# Reading the interface between a minibinder and a plasmid stabilization protein

The target is a plasmid stabilization protein from Pseudomonadota, or possibly one domain of it.

Target sequence: MKIVFEPLARAEFIEAARWYAAEAGRIYAADFRNEVHRTLTMASEHPAMGTPANNNTRQLVVHRYPYSIVYRTASETLHVIAVAHHSRRPGYWVGRR

Starting binder, a helical miniprotein of 83 residues: SFEELLEKLRNSKEFKEFKKEIFEVFKKAAENPEKYTKELWKKHVEAIRKFKKELGEKIKGESNKDEIFQELMKDFLEEAEKQ

Co-folded model of the target and the binder:
């Protein structure tokens, strides 16, 4: 399944990775990116695995990190709607498409 | 040597405490992944910052400080992957 980051989700991912690079260094940031990628692969292979959420989305927790991948599938494509830090209000992303 | 210094630091109380603090955060996140709180995030940030400061004091004479820190983070993350 093809994976597409919506613009705000991409910005959230970049910001999170940048934060880990600044606070814990490049290797820790690379581990975060790898765990996000692993989560996206899981969602792509098993799209029904994620917990149902608002607006026909599903979410999976990124292993070991306080982030969830909010996604929806359409036309053989997995759309990443948010890379949501768990400190944010649940469903803050519902205004996104 | 660099390798001897790394091995000494791997066995340090500071690194052992850092690992313990982060593993507690990872355990809570795994037990309740949808309800991870700001408090657990704060503990994660504090543990990283505390260890970085403590390590800096132990290696203040070293020219490879960033490389040493990155190797220790690599060692921790490899151990965490086995959890």
């Amino acid at each position: 399944m093809k994976i597409v980051f919506e613009p705000l989700a991409r910005a959230e991912f970049i910001e999170a990775a940048r934060w880990y690079a600044a606070e814990a260094g490049r290797i820790y940031a690379a581990d975060f990116r790898n765990e996000v990628h692993r989560t996206l692969t899981m969602a792509s292979e098993h799209p029904a695995m994620g917990t149902p959420a608002n607006n026909n989305t599903r979410q999976l927790v990124v292993h070991r990190y306080p982030y969830s991948i909010v996604y929806r599938t359409a036309s053989e494509t997995l759309h990443v709607i948010a890379v949501a830090h768990h400190s944010r209000r649940p469903g803050y992303w519902v205004g996104r498409r | 040597s660099f390798e001897e210094l790394l091995e000494k630091l791997r066995n340090s109380k500071e690194f052992k405490e850092f690992k313990k603090e982060i593993f507690e955060v990872f355990k809570k996140a795994a037990e309740n992944p949808e309800k991870y709180t700001k408090e657990l995030w704060k503990k994660h940030v504090e543990a990283i910052r505390k260890f970085k400061k403590e390590l800096g004091e132990k290696i203040k004479g070293e020219s490879n400080k960033d490389e040493i820190f990155q190797e220790l983070m690599k060692d921790f993350l490899e151990e965490a992957e086995k959890q």

The target's site has a largely helical side, including Trp19, Tyr20, Ile27, Tyr28 and Asp31, and a side of strands and loops, including Val61, Arg64, Pro66, His85 and His86. All structures and binding effects described here are model predictions, and experiments might show something different. Each design is made from the best design so far and compared with it.

## 1. Q70H + L77P

Q70H + L77P is expected to reduce affinity relative to the start. In the binder's fourth helix, Gln70 hydrogen-bonds to the backbone of target Arg26 and Ile27, while Leu77 rests against target Ile27, Tyr28 and Asp31. The variant cannot be placed reliably, but histidine may miss those bonds and proline tends to break helices. Neither replacement is kept.

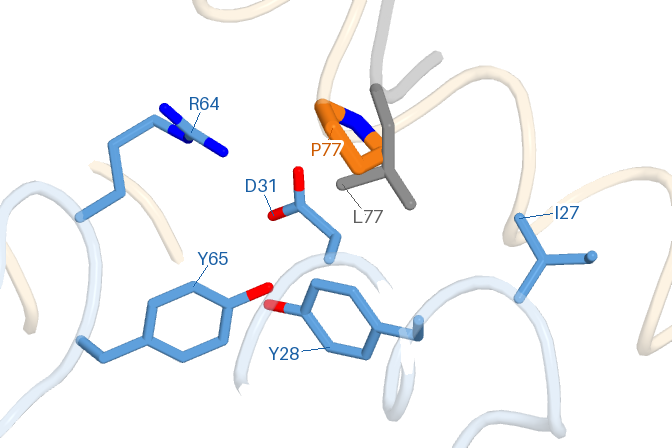
L77P near target Ile27, Tyr28 and Asp31, with the old side chain in gray, the new one in orange and target residues in blue. The close-ups each come from a single predicted structure, whose polar contacts are dashed; the text follows the consensus of the predictions, so the two can differ.

## 2. L77D + E81A

L77D + E81A scores below the starting design and is set aside. Its binding geometry is uncertain, though aspartate would put a negative charge where leucine met target Ile27, Tyr28 and the acidic Asp31. Alanine gives up binder Glu81's salt bridges to target Arg38 and Arg64, while relieving possible repulsion from target Glu35. Either replacement could be responsible.

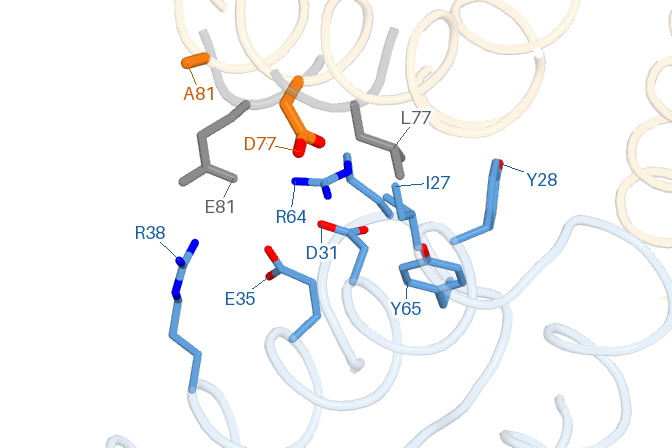
L77D + E81A, laid onto the earlier design's pose, near target Ile27, Tyr28, Asp31, Glu35, Arg38 and Arg64.

## 3. I48Y + Q70T

With I48Y + Q70T, the design is expected to be a weaker binder. Ile48, in the binder's third helix, sits against target Ala24, where tyrosine may be too bulky. Threonine may be too short to reach the target backbone as Gln70 does. No dependable model of the complex supports either guess, and the starting design stays.

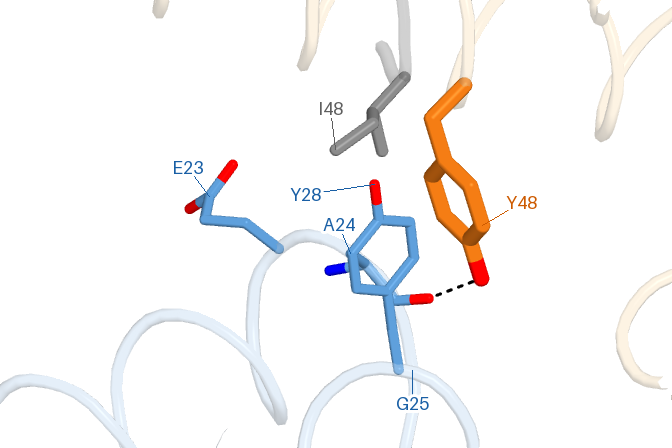
I48Y beside target Glu23, Ala24, Gly25 and Tyr28.

## 4. F26W + K52I

F26W + K52I leaves predicted binding about the same. In the binder's second helix, tryptophan keeps Phe26's contact with target Arg64 and adds a hydrogen bond to its backbone. Binder Lys52, in the third helix, only grazes target Ala22 and Glu23, and isoleucine is similarly peripheral. The added bond brings no evident net benefit, and the pair is dropped.

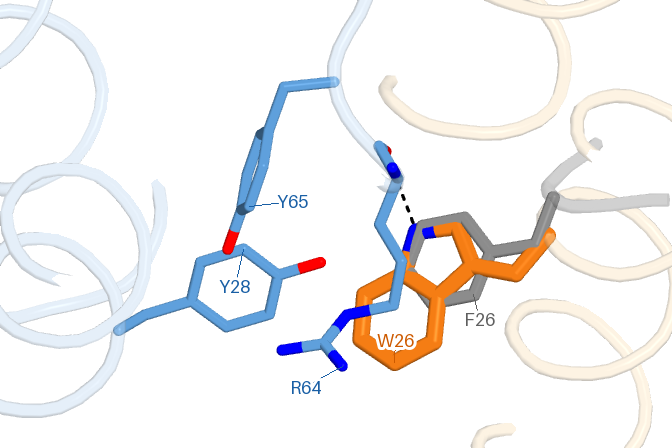
F26W with target Tyr28, Arg64 and Tyr65.

## 5. F26Q + K38Y

F26Q + K38Y scores about level with the start. Glutamine also lies against target Arg64 and bonds to its backbone, suggesting that binder position 26 need not be aromatic. Tyrosine preserves Lys38's contact from the binder's third helix to target Ser87. Elsewhere, binder Glu81 loses its salt bridge to Arg64. The starting design is retained.

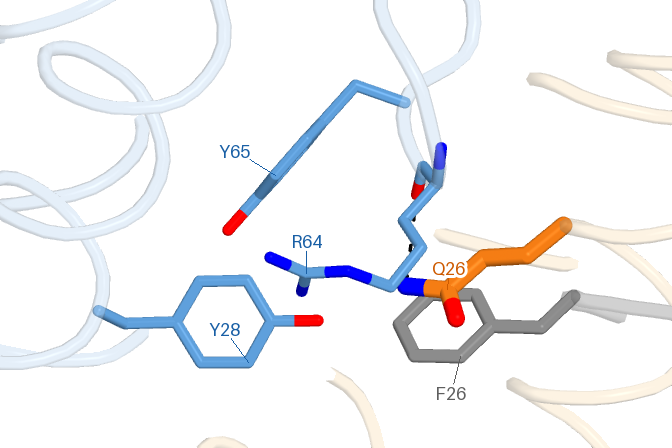
F26Q with target Tyr28, Arg64 and Tyr65.

## 6. E34G + K35R

E34G + K35R is predicted to boost binding. Both positions lie in the loop between the binder's second and third helices. Glycine gives up Glu34's hydrogen bond to target Thr51, while arginine settles against target His86, whereas Lys35 had no lasting partner. Glycine's flexibility may help the loop fit, and arginine's flat end suits a histidine ring, but their effects cannot be separated. Both are carried forward.

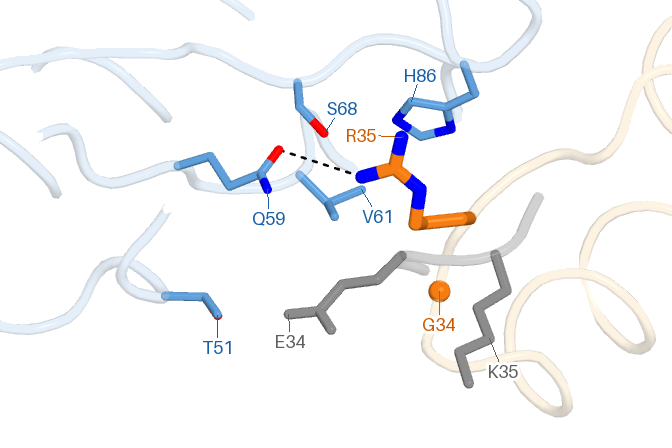
E34G + K35R near target Thr51, Val61 and His86.

## 7. G34E + W41Y

G34E + W41Y is predicted to diminish binding relative to design 6. The first replacement undoes part of the loop change. The second shrinks Trp41, which reaches from the binder's third helix to target Trp19, Pro66 and His85. The new contacts are unclear, so either poorer coverage of that patch or a less flexible loop could be the cause. Design 6 stays.

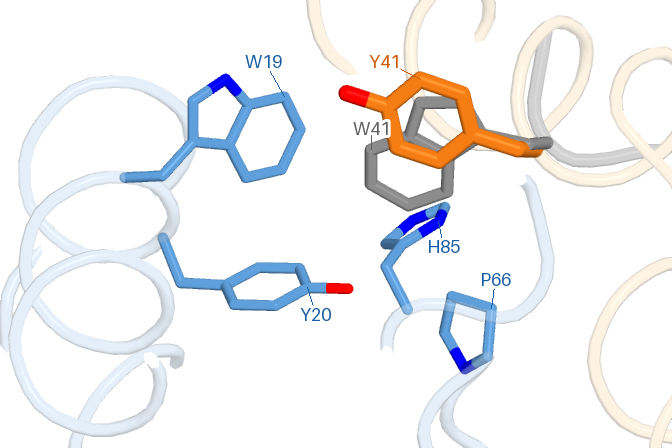
W41Y among target Trp19, Tyr20, Pro66 and His85.

## 8. Y36I + L77N

Y36I + L77N scores far below design 6 and is discarded. In design 6, the binder's loop residue Tyr36 nestles against target Tyr65, Pro66 and His86, hydrogen-bonds to the backbone of target Arg64, and bonds through its own backbone to His86. Isoleucine lacks its ring and hydroxyl, while asparagine makes Leu77's largely hydrophobic contact polar. Both regions plausibly suffer, although the variant has no reliable placement.

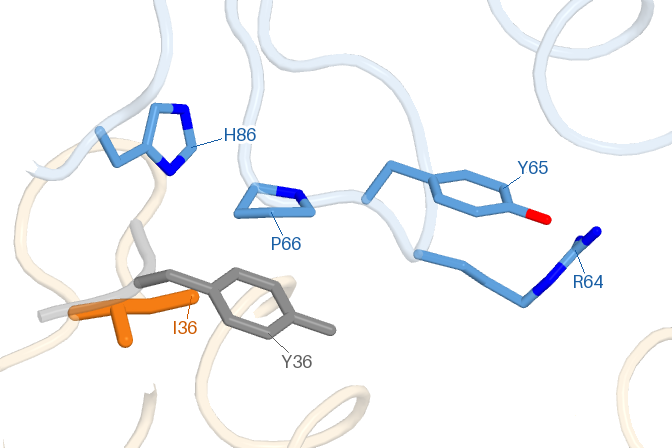
Y36I, laid onto the earlier design's pose, with target Arg64, Tyr65, Pro66 and His86.

## 9. W41R + A80Y

W41R + A80Y is expected to reduce affinity sharply. Arginine would bring charge to the ring-rich target patch covered by binder Trp41. Ala80, in the binder's fourth helix, just brushes target Arg64, and tyrosine might crowd it. These are inferences, since the bound arrangement is unresolved. Design 6 remains the best design so far.

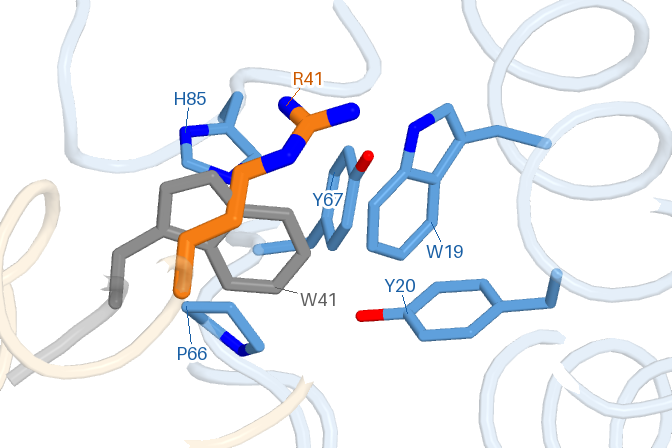
W41R among target Trp19, Tyr20, Pro66, Tyr67 and His85.

## 10. Y36F + A80S

Y36F + A80S is expected to make a weaker binder. Phenylalanine keeps the contacts with target His86 but loses those with Tyr65, Pro66 and the Arg64 backbone. Serine gains a hydrogen bond to Arg64. Elsewhere, binder His44 exchanges its bond to target Tyr28 for contact with Tyr20 and Pro66, and binder Ile48 reaches target Trp19. Loss of the tyrosine hydroxyl may outweigh these gains, though serine could share the blame. Neither is kept.

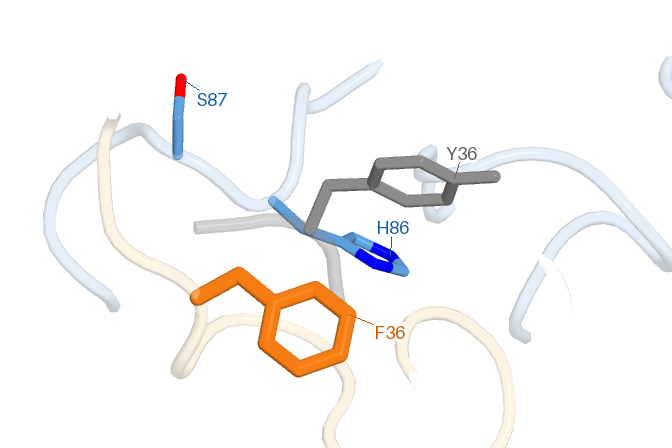
Y36F, with the old binder laid onto the new pose, beside target His86 and Ser87.

## 11. Y36D + Q70Y

Y36D + Q70Y scores below design 6, which stays in place. Aspartate removes the binder ring that lay against target Tyr65, Pro66 and His86. Tyrosine may fit poorly where the slimmer Gln70 approached target Gly25 and Arg26 and bonded to the Ile27 backbone. How this variant sits on the target is uncertain.

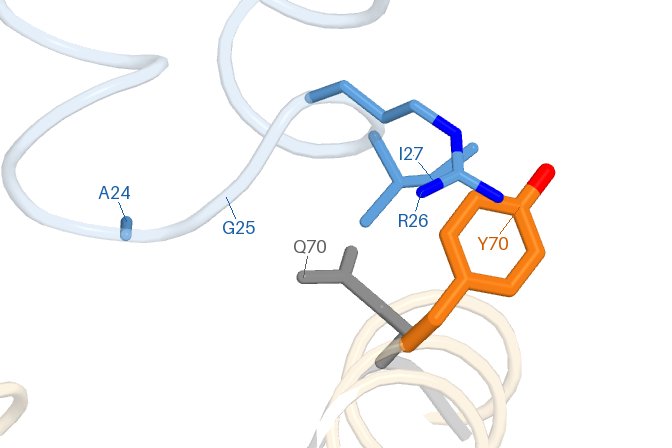
Q70Y beside target Ala24, Gly25, Arg26 and Ile27.

## 12. K38R + H44E

K38R + H44E is predicted to diminish binding and is not adopted. Binder Lys38 only skims target Ser87, and arginine conserves its charge. His44, in the same helix, hydrogen-bonds to target Tyr28, so trading its ring for a negative charge seems the likelier cost. The model gives no trustworthy new contacts.

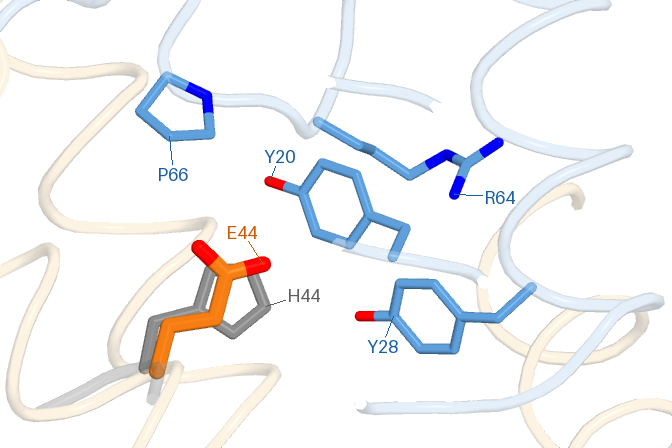
H44E among target Tyr20, Tyr28, Arg64 and Pro66.

## 13. K38D + H44E

K38D + H44E also scores below design 6, again without a settled binding geometry. The loss recurs with either charge at binder position 38, strengthening the suspicion that glutamate suits the surroundings of target Tyr28 poorly. H44E is not tested alone, however. Design 6 is retained.

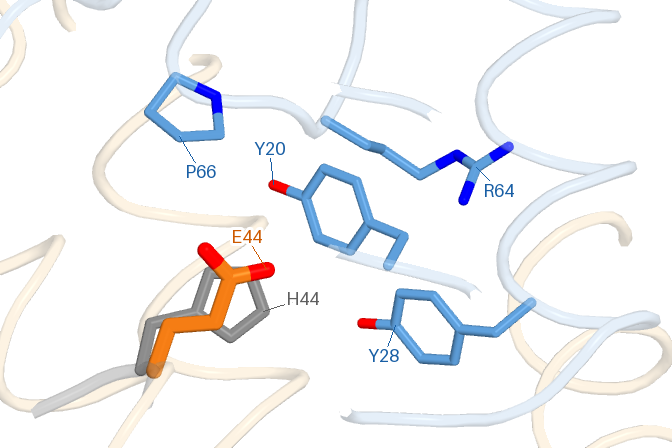
H44E near target Tyr20, Tyr28, Arg64 and Pro66.

## 14. W41H + V45L

W41H + V45L is expected to reduce affinity. Binder Trp41 and Val45 lie a helical turn apart, and both touch target Trp19. Histidine offers less hydrophobic surface than tryptophan, and the larger leucine may fail to compensate or may itself crowd the site. The placement is too uncertain to tell, and both are dropped.

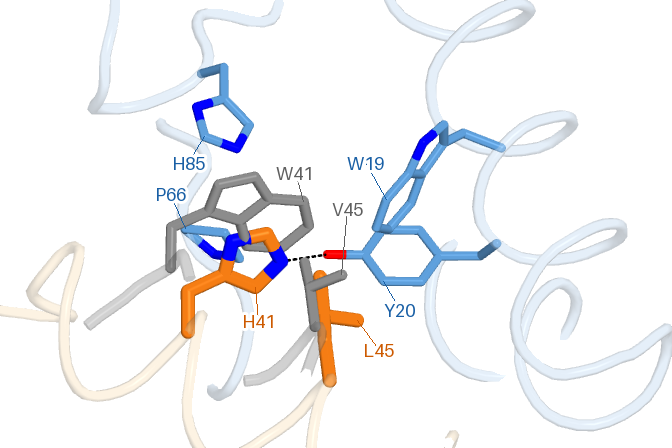
W41H + V45L with target Trp19, Tyr20, Pro66 and His85.

## 15. P33G + E81R

P33G + E81R is expected to enhance affinity greatly. Binder Glu81, in the fourth helix, pairs with target Arg38 but lies near Glu35. Arginine instead forms a salt bridge with target Asp31, though it approaches the like-charged Arg64. In the binder's loop, Pro33 has no stable contact in design 6, and glycine only grazes target Val61. A better-placed salt bridge or a freer loop may help, but the contacts alone do not explain so large a gain. Both replacements are carried forward.

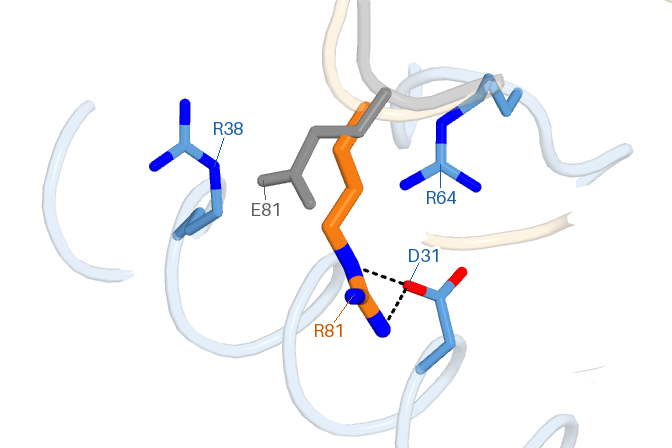
E81R with target Asp31, Arg38 and Arg64.

## 16. F26Y + L77Y

With F26Y + L77Y, the design is expected to be a much weaker binder than design 15. Binder position 26, beside target Arg64, appears tolerant in designs 4 and 5. Suspicion therefore falls on position 77, where tyrosine may overfill leucine's place against target Ile27, Tyr28 and Asp31, though no reliable structure confirms this. Design 15 stays.

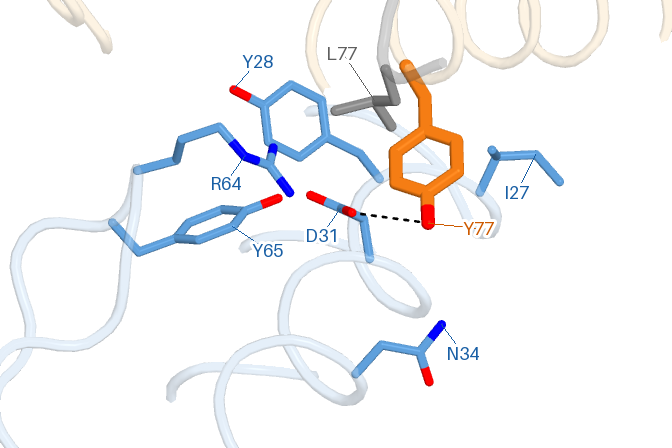
L77Y near target Ile27, Tyr28, Asp31 and Arg64.

## 17. I22M + K74R

I22M + K74R scores above design 15. In the binder's second helix, methionine lightly touches target Tyr28, whereas Ile22 made no consistent contact. In the fourth, arginine lies against target Ile27, as Lys74 did. Binder His44 also switches its hydrogen bond from target Tyr28 to Tyr20. Subtle repacking may be responsible, but these contacts single out neither replacement. Both are kept.

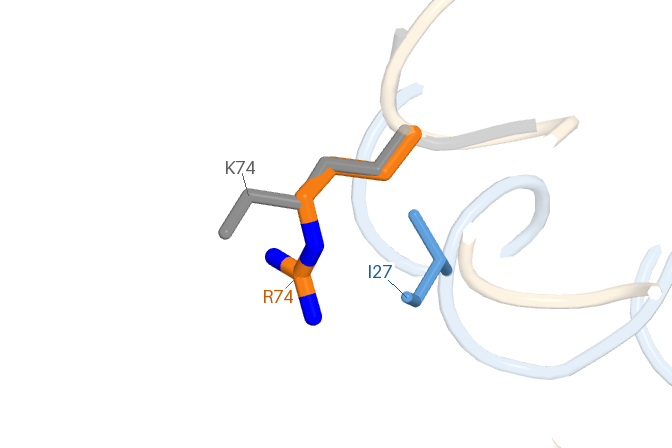
K74R beside target Ile27.

## What this target wants from a binder

Design 17 is the best overall. It carries I22M + P33G + E34G + K35R + K74R + E81R, has a confidently modelled interface, and is expected to be a much stronger binder than the start.

Final sequence: SFEELLEKLRNSKEFKEFKKEMFEVFKKAAENGGRYTKELWKKHVEAIRKFKKELGEKIKGESNKDEIFQELMRDFLEEARKQ

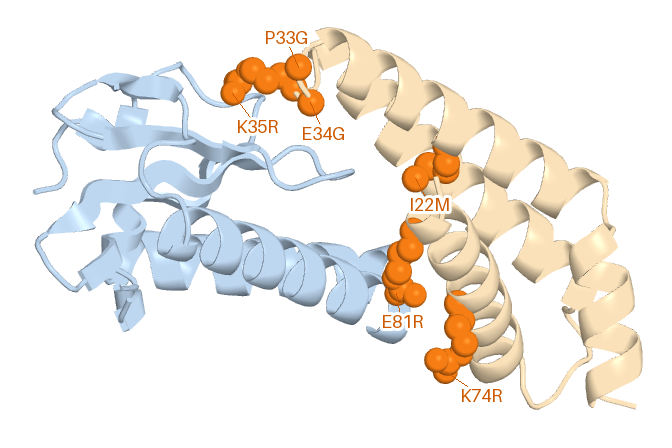
The final complex, with the target in pale blue, the binder in pale orange and side chains that differ from the start as orange spheres.

On the target's strand and loop side, the predictions favor large aromatic side chains: binder Tyr36, whose ring and hydroxyl suit the target's Arg64 to Pro66 loop, and binder Trp41 against target Pro66 and His85. They also favor glycines at binder positions 33 and 34, followed by Arg35 against target His86.

On the helical side, they favor binder Gln70 to bond with the target backbone, the medium-sized hydrophobic Leu77 against target Ile27 and Tyr28, and His44 near target Tyr20 and Tyr28. Binder Arg49, Asp66 and Arg81 complement target Glu23, Arg26 and Asp31 respectively, although the first two are never varied. Binder Met22 and Arg74 are favored as a pair, while positions 26, 38 and 52 seem more permissive.

The predictions argue against smaller or charged side chains at binder positions 36 and 41, glutamate at 44, histidine, threonine or tyrosine at 70, and proline, polar residues or a bulky ring at 77. Because every design changes two positions, each single-position preference remains an inference.